Engineer: The target is acylphosphatase: MQLELKRDGKKMVQVKVRIYGSVQGVFFRHSARKEAERLGLTGWVRNSDDGSVEAIAEGSKDKLEEFVAWCKKGPTAAEVEKVQVEWNEADENLERFEIV

The starting nanobody, numbered sequentially along its chain, is: DVQLQESGGGLVQAGGSLRLSCAASGSILSFVIVGWWRQAPGKEREFVARILGGRRIKLADSVKGRFTISIDSAENTLALQMNRLKPEDTAVYYCFAKGLSSYWGQGTQVTVSS

Computed backbone of the complex, before any changes:
Amino acid sequence: MQLELKRDGKKMVQVKVRIYGSVQGVFFRHSARKEAERLGLTGWVRNSDDGSVEAIAEGSKDKLEEFVAWCKKGPTAAEVEKVQVEWNEADENLERFEIV
Amino acid sequence: DVQLQESGGGLVQAGGSLRLSCAASGSILSFVIVGWWRQAPGKEREFVARILGGRRIKLADSVKGRFTISIDSAENTLALQMNRLKPEDTAVYYCFAKGLSSYWGQGTQVTVSS
Repeated sequence: MQLELKRDGKKMVQVKVRIYGSVQGVFFRHSARKEAERLGLTGWVRNSDDGSVEAIAEGSKDKLEEFVAWCKKGPTAAEVEKVQVEWNEADENLERFEIV
Repeated sequence: DVQLQESGGGLVQAGGSLRLSCAASGSILSFVIVGWWRQAPGKEREFVARILGGRRIKLADSVKGRFTISIDSAENTLALQMNRLKPEDTAVYYCFAKGLSSYWGQGTQVTVSS
């Protein structure tokens, strides 16, 4: 189904991110969870075998835009080179943001 | 692309049990979320149960206490044990798996007669 999900007149959306650079082993996943929790987002983050960090986050679009902006910087020890971003309708039923 | 195949559906009397299985062409444990959704005639698809990261289970309120979701890593399958079935549980049940991409099975019919 391709219908927009709304809550109180606001659209619930999803963003997928793939984060490249010196991004593993620098507390990226832990920091991403803290940032997502601060923003009220649900979803997950994990390390990928190709050395990237990948995540899905869901919530309001303005908060997701803040999350993407944070991902482009990352924690202090990270050196983010590229972030691939894809926007979708929300399709996950999660209560929090998890490291997986 | 990942292929998901459901099995175990059928006709059962109210109060009975069924066990659904979902086989995946790749490792079930490689997905972030695996679970089950269902769609009754004339209704929108609804959430039933899921496992996050192989550990964290969520069940819809309507099935809590009656349904159990599990992964059999040795057989590489996701299972849904459905007990104390009610006519309201009648639906097509879909296996769902997600990492960065989402995959759905083709569905298996469950019919609960009164």

Analyst: Every structure and binding outcome here comes from prediction, and none from measurement.

Engineer: The first mutant pairs R56I in the binder's CDR2 with S101N in CDR3. What do the original residues do?

Analyst: R56 forms a salt bridge with target E98 but sits near the like-charged target R96, while S101 grazes target K16. The pair is predicted to bind far more tightly and becomes the current lead. Binder I56 rests against E98, and N101 still only grazes K16. Relieving repulsion may outweigh losing the salt bridge, though neither mutation can be credited alone.

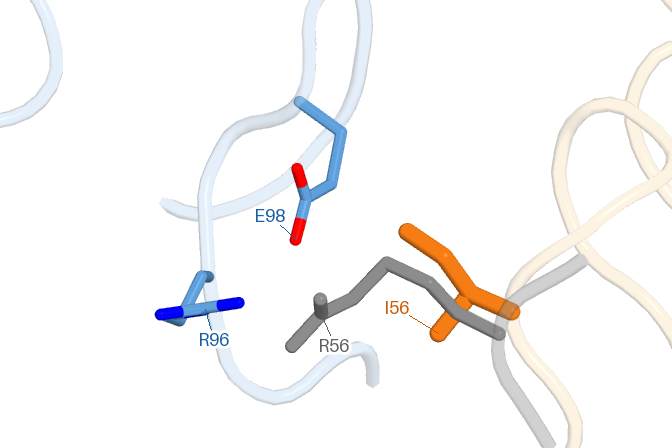
R56I beside target R96 and E98, with the old side chain gray, the new one orange and target residues blue. The close-ups each come from a single predicted structure, whose polar contacts are dashed; the text counts only contacts that most of the models share.

Engineer: What about R55Q, next door in CDR2?

Analyst: R55 only brushes target E98 and I99. The mutation is expected to hurt, so it is dropped. Q55 has no steady partner, and although binder L100 gains contact with target K16, binder I33 and L52 lose target E92 and L94, respectively. A positive charge near E98 may matter even without close contact.

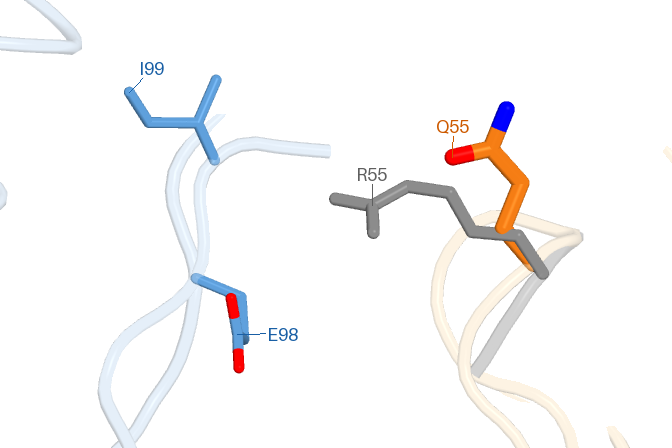
R55Q with target E98 and I99.

Engineer: And S30D in CDR1?

Analyst: S30 hydrogen-bonds to target R46 through its backbone. Aspartate is predicted to destabilize the complex, and serine stays. The backbone bond survives, but no salt bridge with R46 appears, and binder L100 loses contact with target R18. The local contacts don't explain the setback.

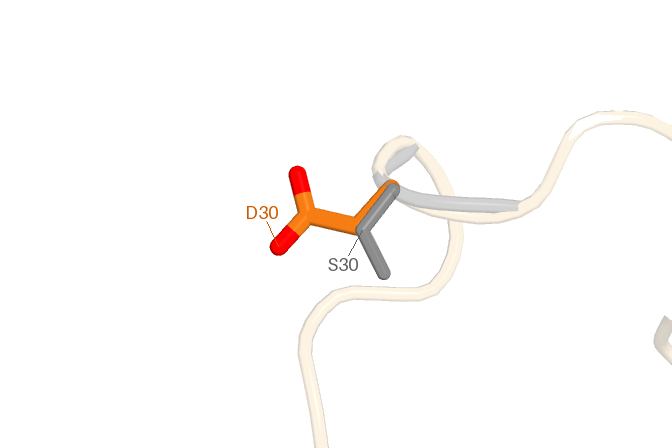
S30D, with no target residue close enough to be drawn.

Engineer: How do I56T and I57T fare together in CDR2?

Analyst: Binder I56 lies against target E98, while I57 has no steady target contact. This mutant is much less likely to bind, by the model, and is set aside. Neither threonine engages the target, binder R50 loses its salt bridge with target E95, and binder L52 leaves target L94. The isoleucines may help hold the loop in shape.

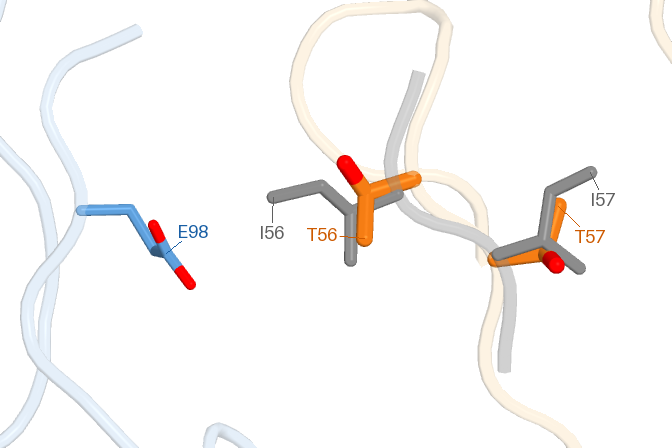
I56T and I57T with target E98.

Engineer: Suppose we combine R50Q in CDR2 with L100K in CDR3.

Analyst: R50 contacts target L94 and forms that E95 salt bridge. L100 makes a backbone hydrogen bond to target K16 and nestles against target R18, W44, E54 and I56. The combination is predicted to be strongly deleterious and is discarded. The pose shifts: Q50 bonds to the backbone of target N93, K100 merely skims K16, and binder S30 loses target R46. Removing a salt bridge and placing lysine near the positive K16 and R18 could both contribute.

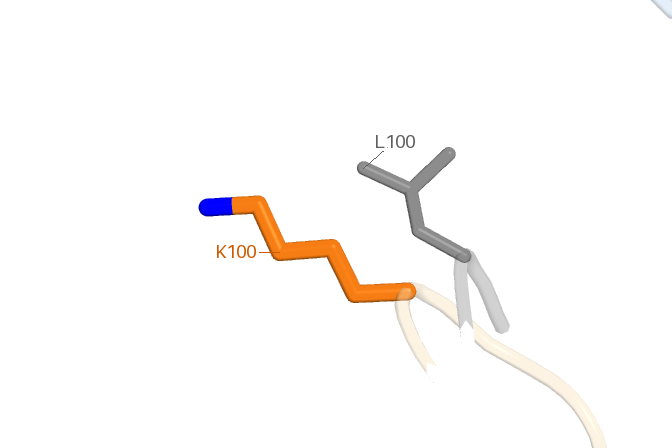
L100K, with the old binder laid onto the new pose and no target residue close enough to be drawn.

Engineer: What happens with V32Y in CDR1 plus L100V?

Analyst: V32 sits against target W44, R46 and V100, and binder L100 fills the neighboring patch on the target's strands. Predicted binding is far weaker, so the current lead stands. The model cannot place this mutant reliably, leaving no new contacts to read. Tyrosine might crowd its site, or valine might underfill the leucine's.

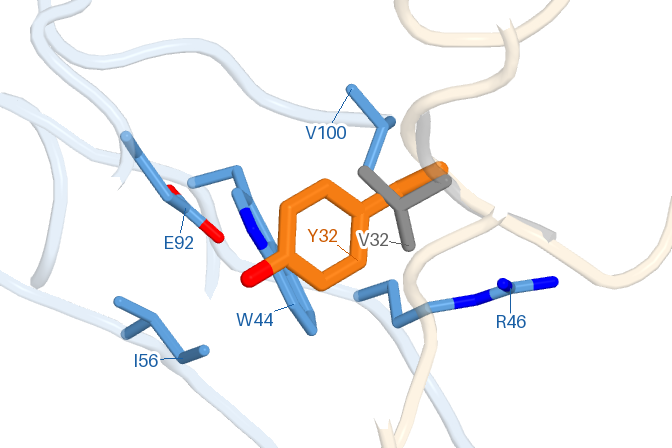
V32Y laid onto the earlier design's pose, with target W44, R46, I56, E92 and V100.

Engineer: Take R55F with L100F.

Analyst: R55 lightly touches target E98 and I99, and L100 spans target R18, W44, E54 and I56. Together the mutations are expected to hurt, and neither is kept. F55 finds no steady contact. F100 keeps the backbone bond to target K16 and adds packing against K16 and V17, but loses W44. Since replacing R55 alone was already unfavorable, the ring at 100 is not necessarily to blame.

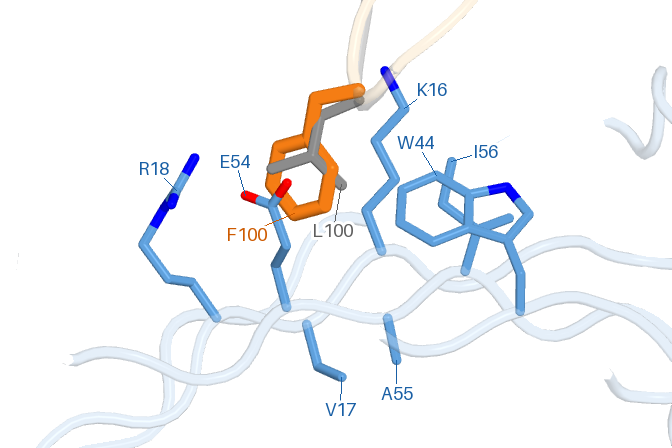
L100F among target K16, V17, R18, W44, E54 and I56.

Engineer: What do K98Q and G99F do in CDR3?

Analyst: K98 lies along target E92 and forms a salt bridge with it, while G99 skims target W44 and I56. The pair is predicted to destabilize the complex severely and is rejected. No dependable binding arrangement emerges. Plausibly, glutamine gives up a useful charge while phenylalanine needs room that glycine did not.

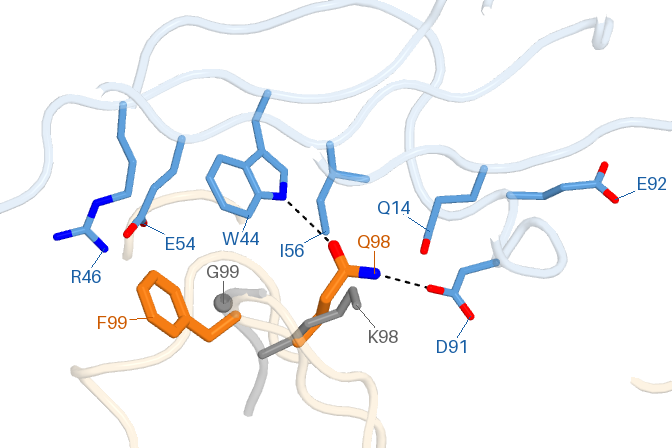
K98Q and G99F near target W44, R46, I56, D91 and E92.

Engineer: How about I33V in CDR1 together with L100V?

Analyst: I33 leans on target E92, and L100 occupies its patch beside target W44. By the model, this mutant is far less likely to bind, and the current lead is unchanged. Its placement is too uncertain to interpret. Each substitution removes just one carbon, so a snug fit may matter at one or both positions.

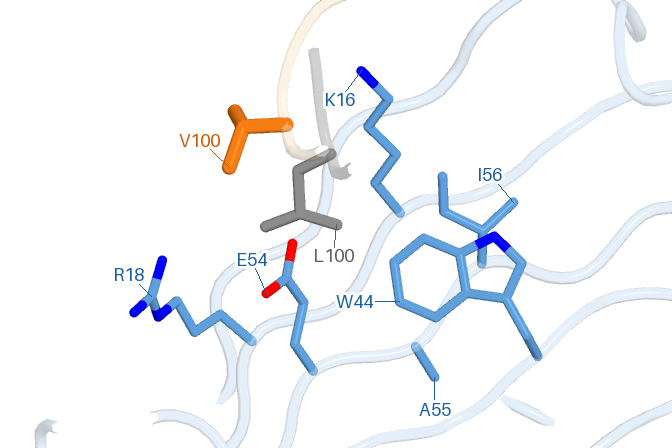
L100V with target K16, R18, W44, E54 and I56.

Engineer: And L52Y in CDR2 with N101A in CDR3?

Analyst: L52 touches target L94 and E98, whereas N101 only brushes target K16. These mutations are expected to hurt badly, so both are left behind. Again the model settles on no trustworthy pose. Tyrosine may be too bulky for the leucine's place, but the loss of asparagine's polar group cannot be ruled out.

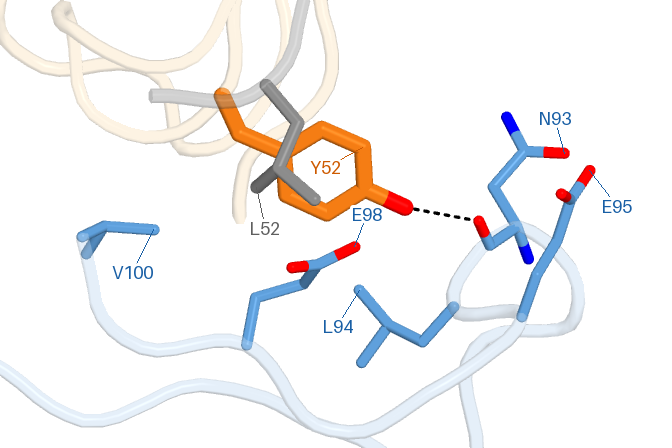
L52Y with target N93, L94, E95, E98 and V100.

Engineer: What if S30G accompanies L100V?

Analyst: S30 supplies the backbone bond to target R46, and L100 both bonds to target K16 and packs against the strands. The mutant is predicted to bind much more weakly and is not kept. G30 only grazes R46, while V100 retains the backbone bond but none of the packing. Valine's shorter reach would fit all the L100V results, although it never appears alone.

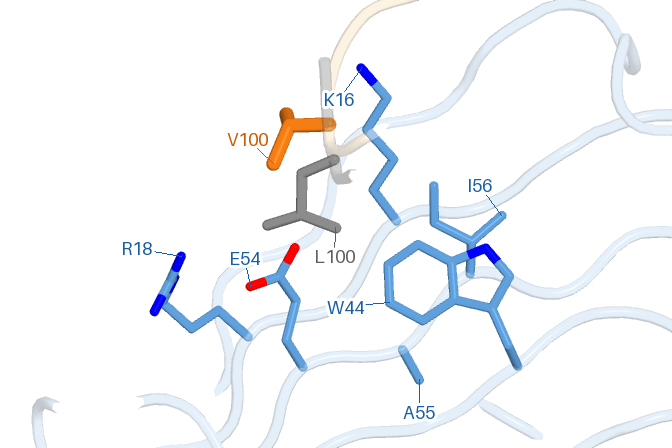
L100V beside target K16, R18, W44, E54, A55 and I56.

Engineer: What about F96W in CDR3?

Analyst: F96 has no steady contact with the target. Tryptophan is predicted to be beneficial, and this mutant becomes the current lead. W96 just reaches target D91, and binder N101 gains a hydrogen bond to target K16. The larger ring may help by adjusting how CDR3 sits, since its own contact is slight.

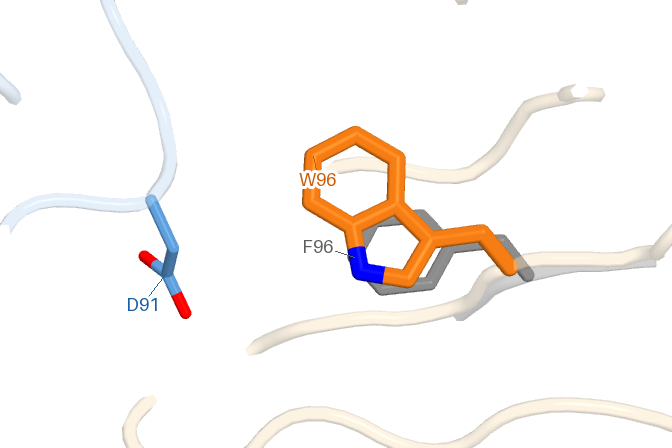
F96W with target D91.

Engineer: How does R50F fare on its own?

Analyst: R50 rests on target L94 and pairs with target E95. The model expects the swap to hurt, so arginine remains. F50 preserves the L94 contact but cannot make the salt bridge, and a new contact between binder framework E44 and target L3 apparently fails to compensate. As with R50Q, the missing charge is a likely cost.

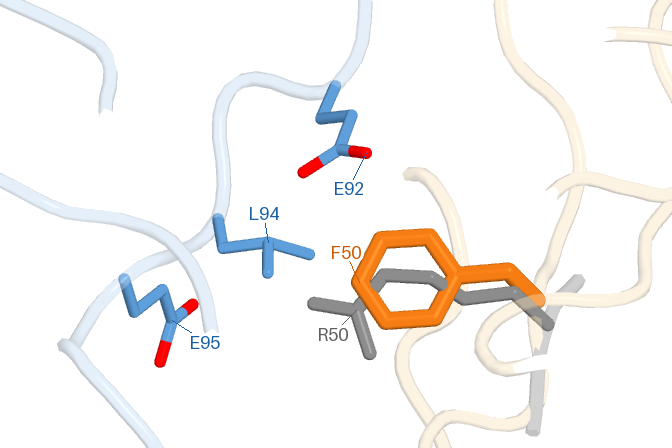
R50F with target E92, L94 and E95.

Engineer: Consider G53D in CDR2 with S102G in CDR3.

Analyst: G53 skims target V100, and S102 skims target D91. The pair is predicted to stabilize the complex, and both mutations enter the current lead. D53 now presses against V100, while G102 has no steady contact. Binder W96 settles against target D91 and E92, and binder E44 meets target L3. Aspartate may add contact surface and glycine may let CDR3 settle, but their effects can't be separated.

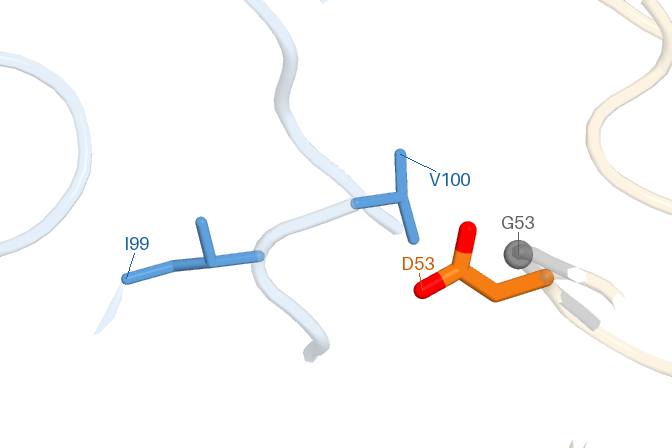
G53D with target I99 and V100.

Engineer: What does S30L do?

Analyst: S30 still makes its backbone bond to target R46. Leucine is predicted to be highly deleterious, so serine is retained. The bond persists, but target L3 trades binder E44 for binder W37, and binder R55 loses a salt bridge it makes with target E98 in the current lead. Like aspartate, leucine may disturb the fit indirectly, though the contacts don't show how.

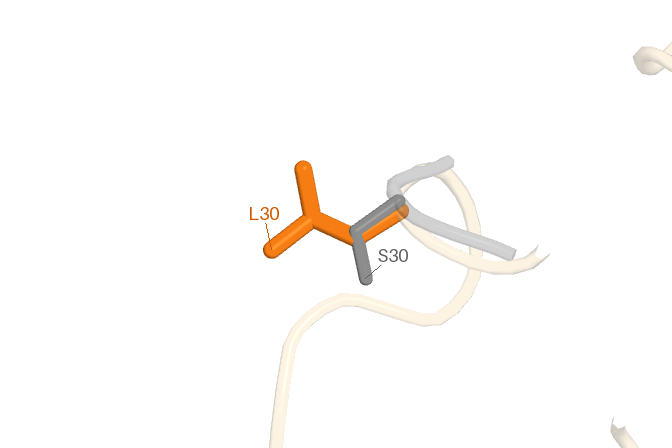
S30L, with no target residue near enough to appear.

Engineer: And D53Y with W96Y?

Analyst: D53 contacts target V100, and W96 lies against target D91 and E92. Binding is predicted to be much weaker, and the current lead holds. Y53 still touches V100, but Y96 only brushes the acidic pair. Binder K98 loses its packing against D91, and the binder's R55 salt bridge and E44 contact disappear. Tyrosine, like phenylalanine, may cover less than tryptophan at 96, though Y53 could share the blame.

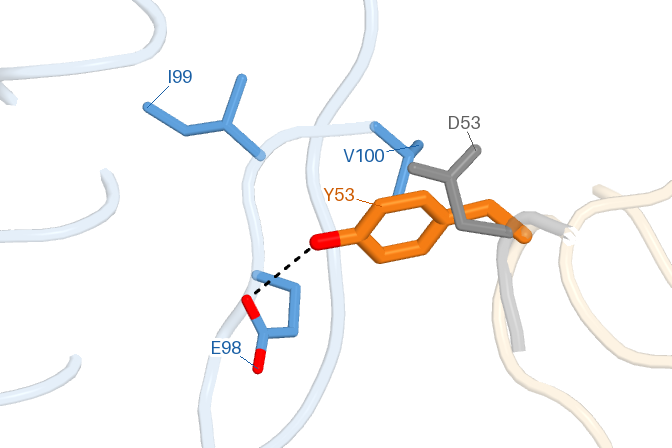
D53Y with target E98, I99 and V100.

Engineer: How does S30D fare alongside G99T?

Analyst: S30 bonds to target R46, and G99 sits lightly against target W44, R46, I56 and E92. The mutations are expected to hurt greatly and are dropped. D30 loses the backbone bond, and T99 makes only glancing contacts. Binder R50 and K58 gain hydrogen bonds to target N93, but binder L100 loses packing against target K16 and R18, and the R55 salt bridge goes. S30D was already unfavorable alone, and a side chain at 99 may add crowding.

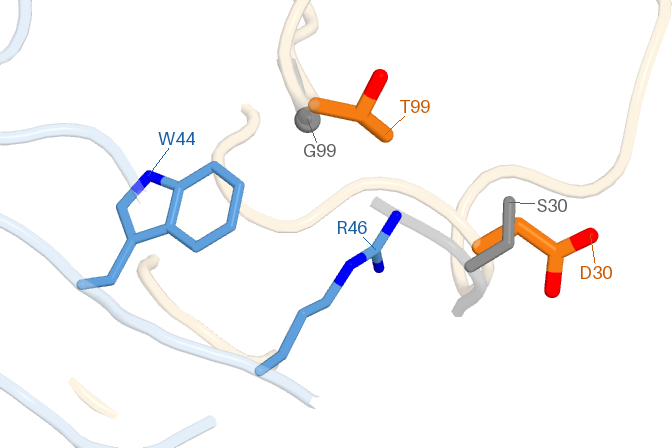
G99T and S30D with target W44 and R46.

Engineer: Which design comes out best overall?

Analyst: The one carrying G53D, R56I, F96W, S101N and S102G. It has a confidently modelled interface and is predicted to bind far more tightly than the starting nanobody.

Its sequence is: DVQLQESGGGLVQAGGSLRLSCAASGSILSFVIVGWWRQAPGKEREFVARILDGRIIKLADSVKGRFTISIDSAENTLALQMNRLKPEDTAVYYCWAKGLNGYWGQGTQVTVSS

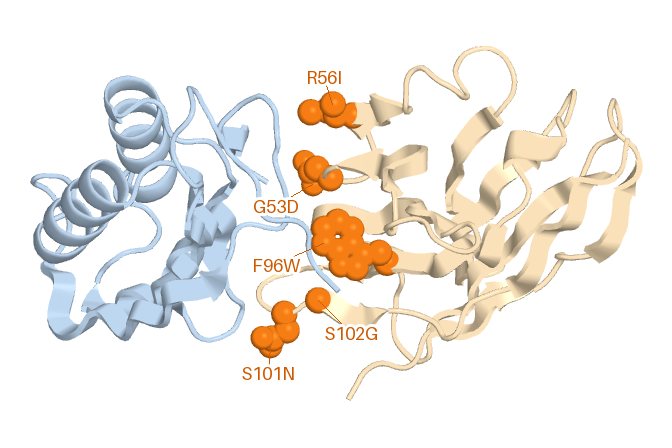
The final complex, with the target pale blue, the binder pale orange and side chains that differ from the start as orange spheres.

Engineer: So what does this target want from a binder?

Analyst: The predictions favor positive side chains facing its acidic residues: binder R50 and K58 at target E95, binder R55 at target E98, and binder K98 at target D91 and E92. Binder 56, near target R96, appears better suited to isoleucine than arginine.

They also favor well-fitted aliphatic side chains. Binder L100 covers target K16, R18, W44, E54 and I56, binder V32 meets target W44, R46 and V100, and binder I33 and L52 flank target L94. Tryptophan is preferred at binder 96, beside target D91 and E92. Hydrogen bonds run from the binder's S30 backbone to target R46, and from its L100 backbone and N101 to target K16. Binder D53 adds contact with target V100.

The clearest things to avoid, by the model, are removing the charge at binder 50 or 55 and replacing S30 with aspartate or leucine. Changing L100, enlarging V32, L52 or G99, trimming I33 and neutralizing K98 also look risky, though that evidence comes only from paired mutations.